Mutating a minibinder against lipoprotein YteS

A leucine on a helix of the target, lipoprotein YteS, lay among hydrophobic neighbors in a site bordered by acidic residues and lysines. A 79-residue minibinder was modelled against this site. All structures and effects on binding described here were computed, not measured.

Target sequence: MRRRQRAAAWLISFIAAFCLSACQGKTNGIDVLIFSDMSKGMKDQLMEKAFQPDQETYNVHIFPAIPEKLLVEITAKEGDVMFVPEEMFRTYDDPESFQLLEEMGVNDEAAGPYTIEDPKTGKTIDYAVQINKGTKKLNGYTFRLHRDMVAFIPVYAEKSKEALSLMKQLRENR

Starting binder sequence: MRRFRRFNFFDYLMRRNPRFRELFEEFIRNRSFLASPEFREYLRQNPDLKRKAREFMRIFLQLRREYRRRYGRRYFRFR

Co-folded model of the target and the binder:
Amino acid sequence: MRRRQRAAAWLISFIAAFCLSACQGKTNGIDVLIFSDMSKGMKDQLMEKAFQPDQETYNVHIFPAIPEKLLVEITAKEGDVMFVPEEMFRTYDDPESFQLLEEMGVNDEAAGPYTIEDPKTGKTIDYAVQINKGTKKLNGYTFRLHRDMVAFIPVYAEKSKEALSLMKQLRENR
Amino acid sequence: MRRFRRFNFFDYLMRRNPRFRELFEEFIRNRSFLASPEFREYLRQNPDLKRKAREFMRIFLQLRREYRRRYGRRYFRFR
């Protein structure tokens, strides 16, 4: 059963999926896929200090920021929420591919650049959230984003509440 | 989206484009490709895989553009 963990260094990025297989859990957290070329030290600090307190809620995987990798993950229906560099997101920027973020609740404020108007109601709805570079804080841990990111929920995701919570926390520091 | 939440353009591509599906299935079979934390270096060491990954992206972009040109944003108009 633990034989697959001999390649553990290569599978750390997928540990949540294999934990679900090993535990047979059906409602373990949501999968958070982060596409960023951060150093190992920064990745380790982020995982340990920002996400470990919420590890039962967020199964975090950090990949290099390579567009083809994102395409493979989306095609495989992996991930419940994605965080990608903004220039990389623009390759995928199509509202039909993402869930509308109606619960973000910013119809009368300056909406970010990723909105669509509902033709039935005339309301502006976010379909992705811009997260500006700079200093961020998550669970008391302060860290620095070196480039603008975009967060989105792919259309196939079934667990969106916790994704919205994380997106709101990181957007607040815009 | 209570009515059409399950439309997935990538499923559409898999059903309609054999080359897209062939490339995807090749990438899935290569577990080192998907599981490597050094994914960028792995592609650098495998130039044929890198070329195929770029082809995969090119097909996606072309077919999405053609789909939207032919059908528009029909997904939103069926609400």
């Amino acid at each position: 059963m633990r034989r697959r963990q001999r390649a553990a260094a290569w599978l750390i990025s997928f540990i949540a999926a294999f934990c679900l297989s090993a535990c047979q859990g059906k409602t373990n957290g949501i999968d958070v896929l982060i596409f960023s070329d951060m150093s190992k030290g920064m990745k380790d600090q982020l995982m340990e200090k920002a996400f470990q307190p919420d590890q039962e809620t967020y199964n975090v995987h950090i990949f290099p920021a390579i567009p083809e990798k994102l395409l493979v993950e989306i095609t495989a229906k992996e991930g419940d929420v994605m965080f990608v560099p903004e220039e990389m997101f623009r390759t995928y920027d199509d509202p039909e591919s993402f869930q509308l973020l109606e619960e973000m609740g910013v119809n009368d404020e300056a909406a970010g650049p990723y909105t669509i108007e509902d033709p039935k109601t005339g309301k502006t709805i976010d379909y992705a959230v811009q997260i500006n570079k700079g200093t961020k804080k998550l669970n008391g841990y302060t860290f620095r984003l070196h480039r603008d990111m975009v967060a989105f929920i792919p259309v196939y995701a079934e667990k969106s509440k916790e994704a919205l919570s994380l997106m709101k926390q990181l957007r607040e520091n815009r | 989206m209570r009515r059409f939440r399950r439309f997935n353009f990538f499923d559409y591509l898999m059903r309609r484009n054999p080359r897209f599906r062939e490339l995807f299935e090749e990438f899935i079979r290569n577990r080192s490709f998907l599981a490597s934390p050094e994914f960028r270096e792995y592609l650098r060491q495998n130039p044929d895989l890198k070329r195929k990954a770029r082809e995969f992206m090119r097909i996606f972009l072309q077919l999405r553009r053609e789909y939207r040109r032919r059908y528009g944003r029909r997904y939103f108009r069926f609400r």

The leucine was the target's Leu71, initially covered by binder residues Phe10, Phe56, Met57 and Phe60. Each variant carried mutations in the binder and was compared with the parent sequence, meaning the best design up to that point.

1. Arg68 to Lys, in the fourth helix, was predicted to be tolerated, with no gain, and was not adopted. Arginine had only grazed the target's Asp94, and lysine grazed Asp93 and Asp94 in a shifted pose. Either side chain offered positive charge near this acidic loop without engaging it firmly.

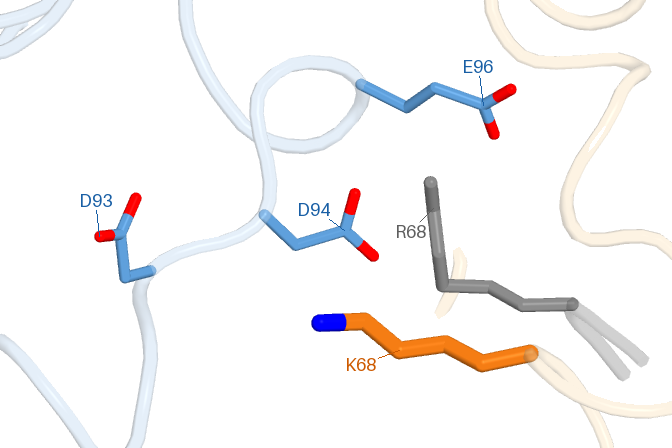
Arg68 to Lys near target Asp93, Asp94 and Glu96, with the old side chain gray, the new one orange and target residues blue. Dashes in these pictures mark polar contacts in a single prediction; only those that persist from model to model count as bonds in the text.

2. Met14 to Tyr with Phe56 to Glu scored far below the parent sequence. Met14, in the first helix, had rested on the target's Thr75, and Phe56, in the fourth, on Leu71 and Val72. The variant could not be placed reliably. A carboxylate probably suited that nonpolar surface poorly, although the bulkier tyrosine may have contributed.

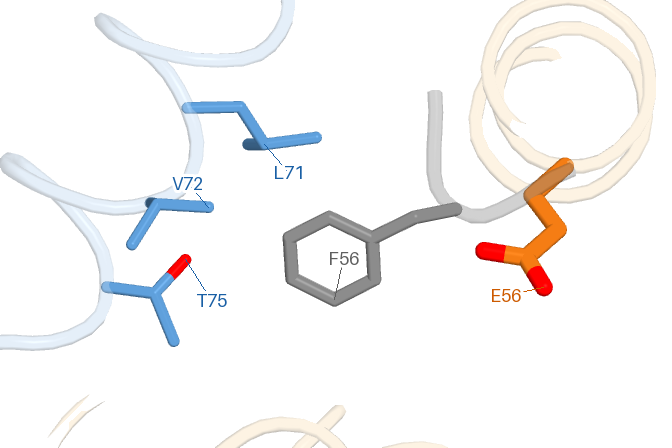
Phe56 to Glu, laid onto the earlier pose, with target Leu71, Val72 and Thr75.

3. Asn30 to Arg with Met57 to Phe was expected to give a weaker binder. Position 30 made no lasting contact in either form. At position 57, in the fourth helix, phenylalanine kept the target's Pro67 and Glu68 but exchanged Leu71 for Thr91. The binder shifted, and its Leu34 lost a backbone hydrogen bond to the target's Lys69. A rigid ring may have fitted less well than flexible methionine.

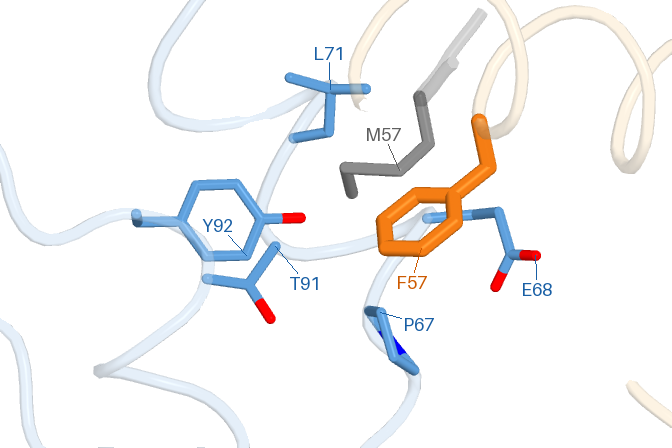
Met57 to Phe among target Pro67, Glu68, Leu71, Thr91 and Tyr92.

4. Phe76 to Tyr, in the C-terminal loop, was predicted to be damaging. Phenylalanine had lain against the target's Ile116, whereas tyrosine hydrogen-bonded to Asp94 and rested on Pro95 in an altered pose. The new polar contact apparently did not repay the lost hydrophobic packing.

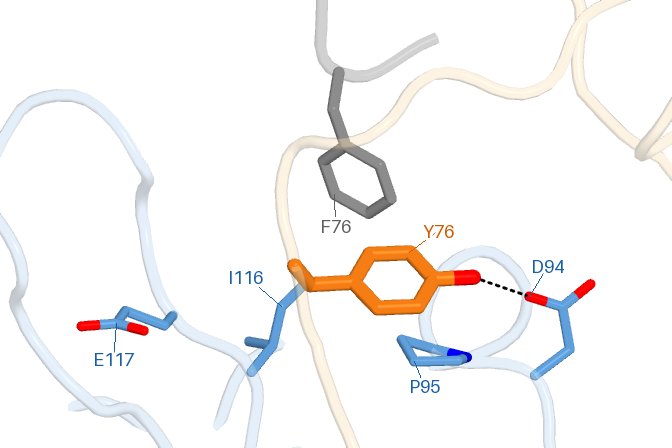
Phe76 to Tyr, with the old binder laid onto the new pose, near target Asp94, Pro95, Ile116 and Glu117.

5. Phe27 to Arg with Arg31 to Leu, both in the second helix, was expected to give a much weaker binder. Phe27 had covered the target's Val72, while Arg31 had held no stable contact. No dependable pose emerged. Placing a charge against the valine was a plausible cause, but the two mutations were not separated.

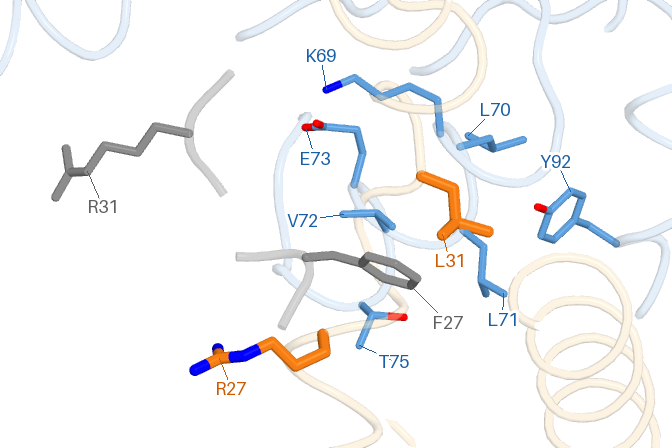
Phe27 to Arg and Arg31 to Leu, laid onto the earlier pose, beside target Lys69, Leu71, Val72, Glu73 and Thr75.

6. Phe7 to Leu with Tyr75 to Trp, one in each terminal loop, scored below the parent sequence. Leucine lost a faint contact with the target's Val155, and tryptophan lay on Asp94 and Pro95 where tyrosine had lain on Glu96. The binder's Phe76 also left the target's Ile116, so the larger ring may have displaced its neighbor.

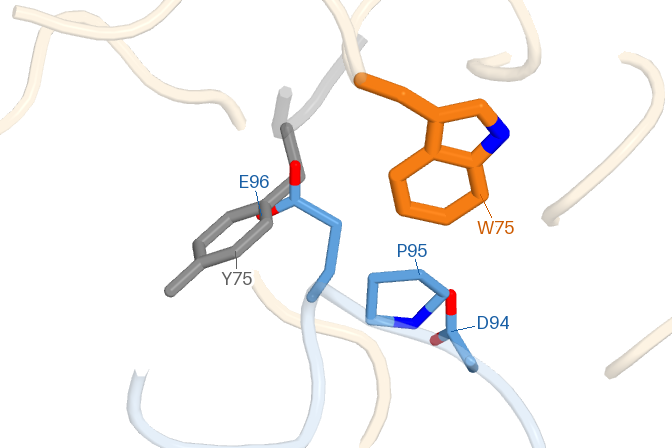
Tyr75 to Trp, with the old binder laid onto the new pose, near target Asp94, Pro95 and Glu96.

7. For Arg73 to Trp, in the C-terminal loop, the predicted effect was damaging. Arginine had brushed the target's Glu96, and tryptophan found no regular partner. As the pose changed, binder Leu34 lost its hydrogen bond, and binder Phe39 its packing, with the target's Lys69. Removing positive charge near an acidic patch may have mattered, but the local contacts explained little.

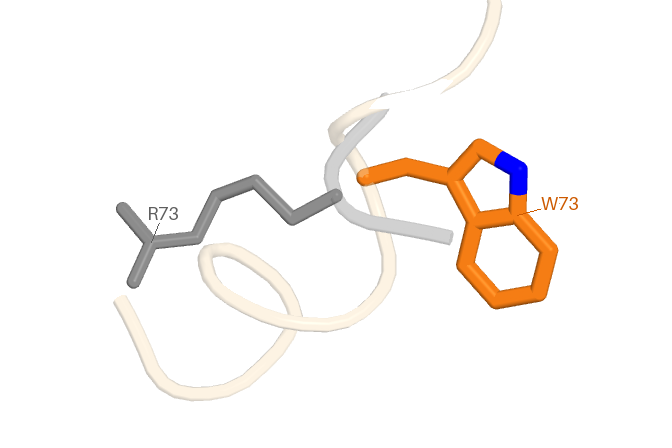
Arg73 to Trp, with the old binder laid onto the new pose and no target residue close enough to draw.

8. Asp11 to His, in the first helix, was expected to make a weaker binder. Aspartate had formed a salt bridge with the target's Lys77, while histidine made no persistent contact and the binder moved. This suggested that the position needed its negative charge.

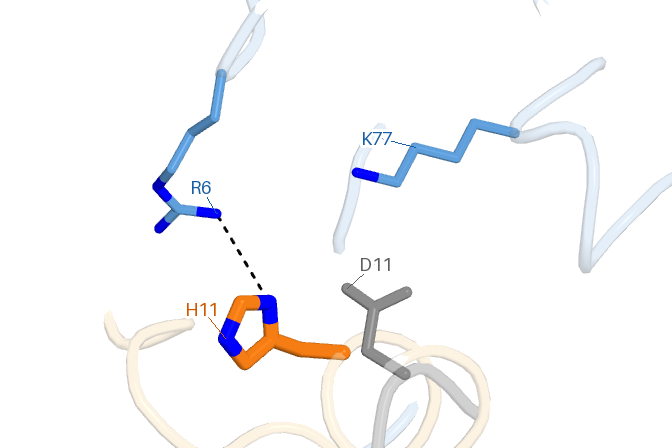
Asp11 to His near the target's Arg6 and Lys77.

9. Phe39 to Glu with Met57 to Gln was predicted to be severely damaging. In the third helix, Glu39 gained a salt bridge to the target's Lys69 and kept Pro64, but gave up Ile66. Gln57 hydrogen-bonded to the target's Tyr92 and kept Glu68, but left Pro67 and Leu71. The new polar bonds seemed a poor exchange for nonpolar packing, though neither mutation could be blamed alone.

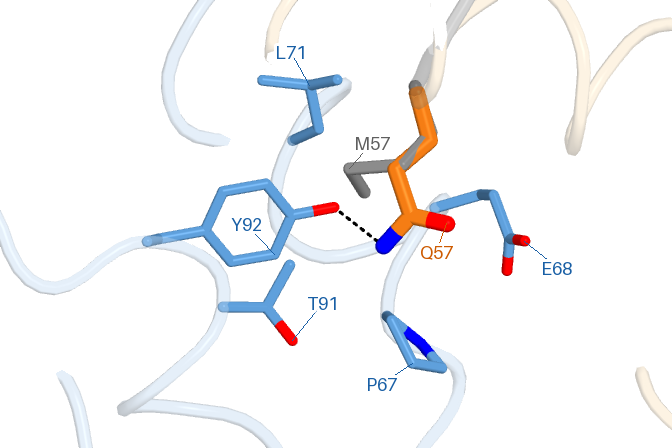
Met57 to Gln among target Pro67, Glu68, Leu71, Thr91 and Tyr92.

10. Phe9 to Leu with Tyr67 to Lys scored above the parent sequence and replaced it. In the first helix, Phe9 had lacked a consistent partner, but Leu9 lay against the target's Asp94 and hydrogen-bonded to it through the backbone. In the fourth helix, Tyr67 had merely skimmed the target's Glu96, whereas Lys67 formed salt bridges with Asp94 and Glu96. The pose shifted, bringing binder Asn8 and Phe10 onto the target's Ser97. Charge pairing and a closer fit could both have helped.

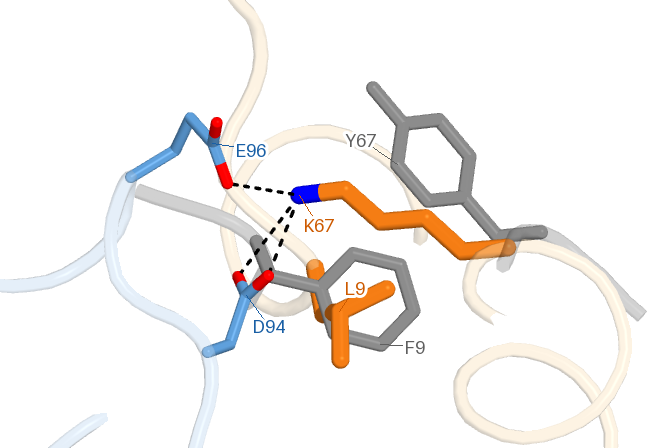
Tyr67 to Lys and Phe9 to Leu, with the old binder laid onto the new pose, beside target Asp94 and Glu96.

11. Ala53 to His, in the fourth helix, was expected to yield a weaker binder than the new parent sequence. Both residues rested on the target's Glu68, and binder Asn8 even gained a hydrogen bond to the target's Ser97. The contacts did not account for the decline, though the larger ring may have been cramped.

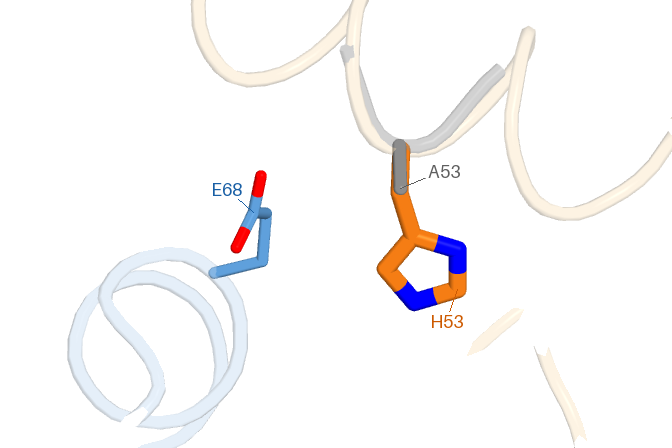
Ala53 to His against target Glu68.

12. Asn8 to Asp with Leu9 to Phe scored below the parent sequence. Position 8, in the N-terminal loop, moved from the target's Glu96 and Ser97 to Val155, and the restored Phe9 lost the hydrogen bond and close packing with Asp94. Binder Met57 and Leu61 also left the target's Tyr92 and Thr91. Repulsion between aspartate and the acidic patch, the bulk of phenylalanine, or both may have been responsible.

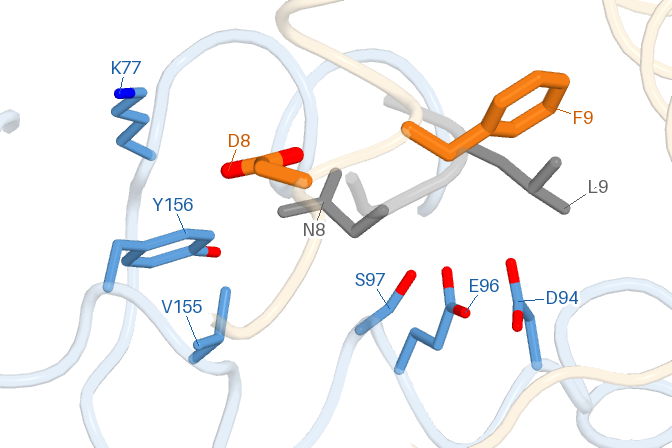
Asn8 to Asp and Leu9 to Phe near target Lys77, Asp94, Glu96, Ser97 and Val155.

13. Ala35 to Gly, in the second helix, was predicted to be advantageous, and this variant became the parent sequence. Alanine had lightly touched the target's Lys69, and glycine lightly touched Phe63 and Pro64 as well. The neighboring binder residue, Leu34, gained packing against the target's Glu68 and Lys69. Removing the methyl group perhaps let this stretch settle closer.

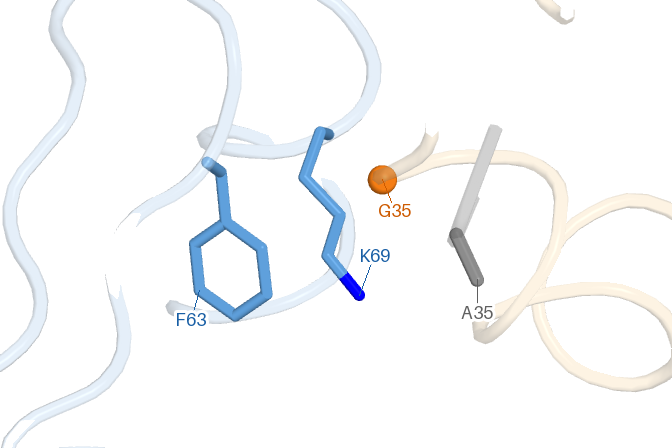
Ala35 to Gly, with the old binder laid onto the new pose, near target Phe63 and Lys69.

14. Phe7 to Trp scored level with the parent sequence and was not kept. Phenylalanine had grazed the target's Asp94 and Glu96, and tryptophan grazed only Glu96. At this peripheral loop position, a larger ring apparently found little to cover.

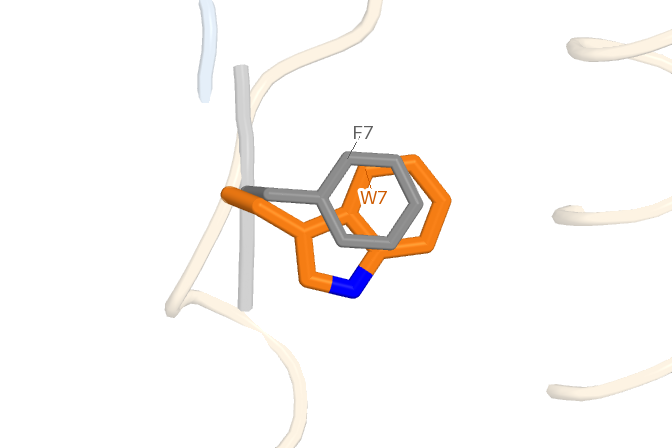
Phe7 to Trp, with no target residue close enough to draw.

15. Asn8 to Phe with Tyr75 to Phe was predicted to be tolerated, leaving the parent sequence in place. Phe8 extended beyond the target's Ser97 to Ile74, Val155 and Tyr156. Phe75 lost tyrosine's hydrogen bond to the target's Glu96 but added packing on Pro95, Leu100 and Pro119. Binder Leu9 and Arg64 lost hydrogen bonds to the acidic loop, which may have offset the broader packing.

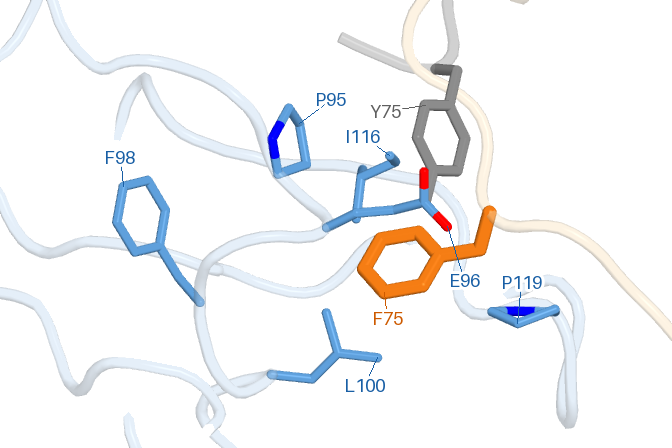
Tyr75 to Phe, with the old binder laid onto the new pose, among target Pro95, Glu96, Leu100, Ile116 and Pro119.

16. Tyr75 to Phe alone was expected to give a binder of similar strength and was not adopted. Tyrosine had hydrogen-bonded to the target's Glu96 and rested on Glu96 and Ile116, while phenylalanine only brushed Pro95. Those contacts therefore seemed to contribute little.

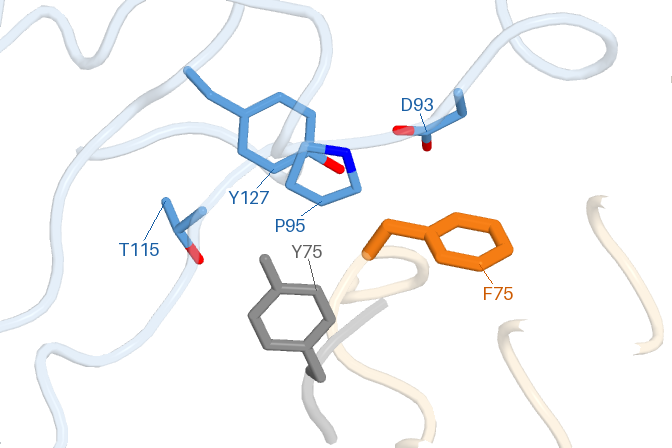
Tyr75 to Phe, with the old binder laid onto the new pose, near target Asp93, Pro95, Thr115 and Tyr127.

The best design was variant 13, carrying Phe9 to Leu, Ala35 to Gly and Tyr67 to Lys. It scored far above the starting binder, and its interface was predicted with confidence.

Final binder sequence: MRRFRRFNLFDYLMRRNPRFRELFEEFIRNRSFLGSPEFREYLRQNPDLKRKAREFMRIFLQLRREKRRRYGRRYFRFR

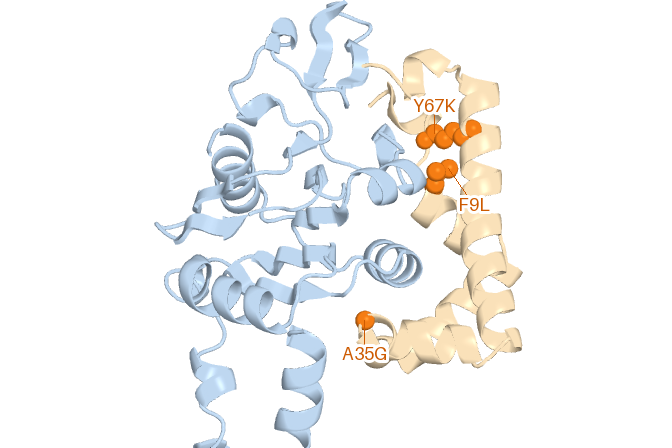
The final complex, with the target pale blue, the binder pale orange and side chains that differ from the start as orange spheres.

The predictions favored a hydrophobic center. Binder Phe10, Met14, Phe20, Phe24, Leu34, Phe56, Met57 and Phe60 covered the target helix around Leu71, Val72 and Thr75, with Phe39 on the nearby Ile66. Around this center, they favored complementary charges: binder Asp11 with target Lys77, and binder Lys67, introduced together with Leu9, with target Asp94 and Glu96. Binder Arg31, Arg40 and Arg64 added polar contacts in the final model. Small residues were preferred at binder positions 35 and 53.

The predictions argued against charged or polar replacements for binder Phe27, Phe39, Phe56 and Met57, although each was tested only alongside another mutation. They also disfavored giving up Asp11, Arg73 or Phe76 for the residues tried. Extra aromatic bulk in the terminal loops brought no predicted gain.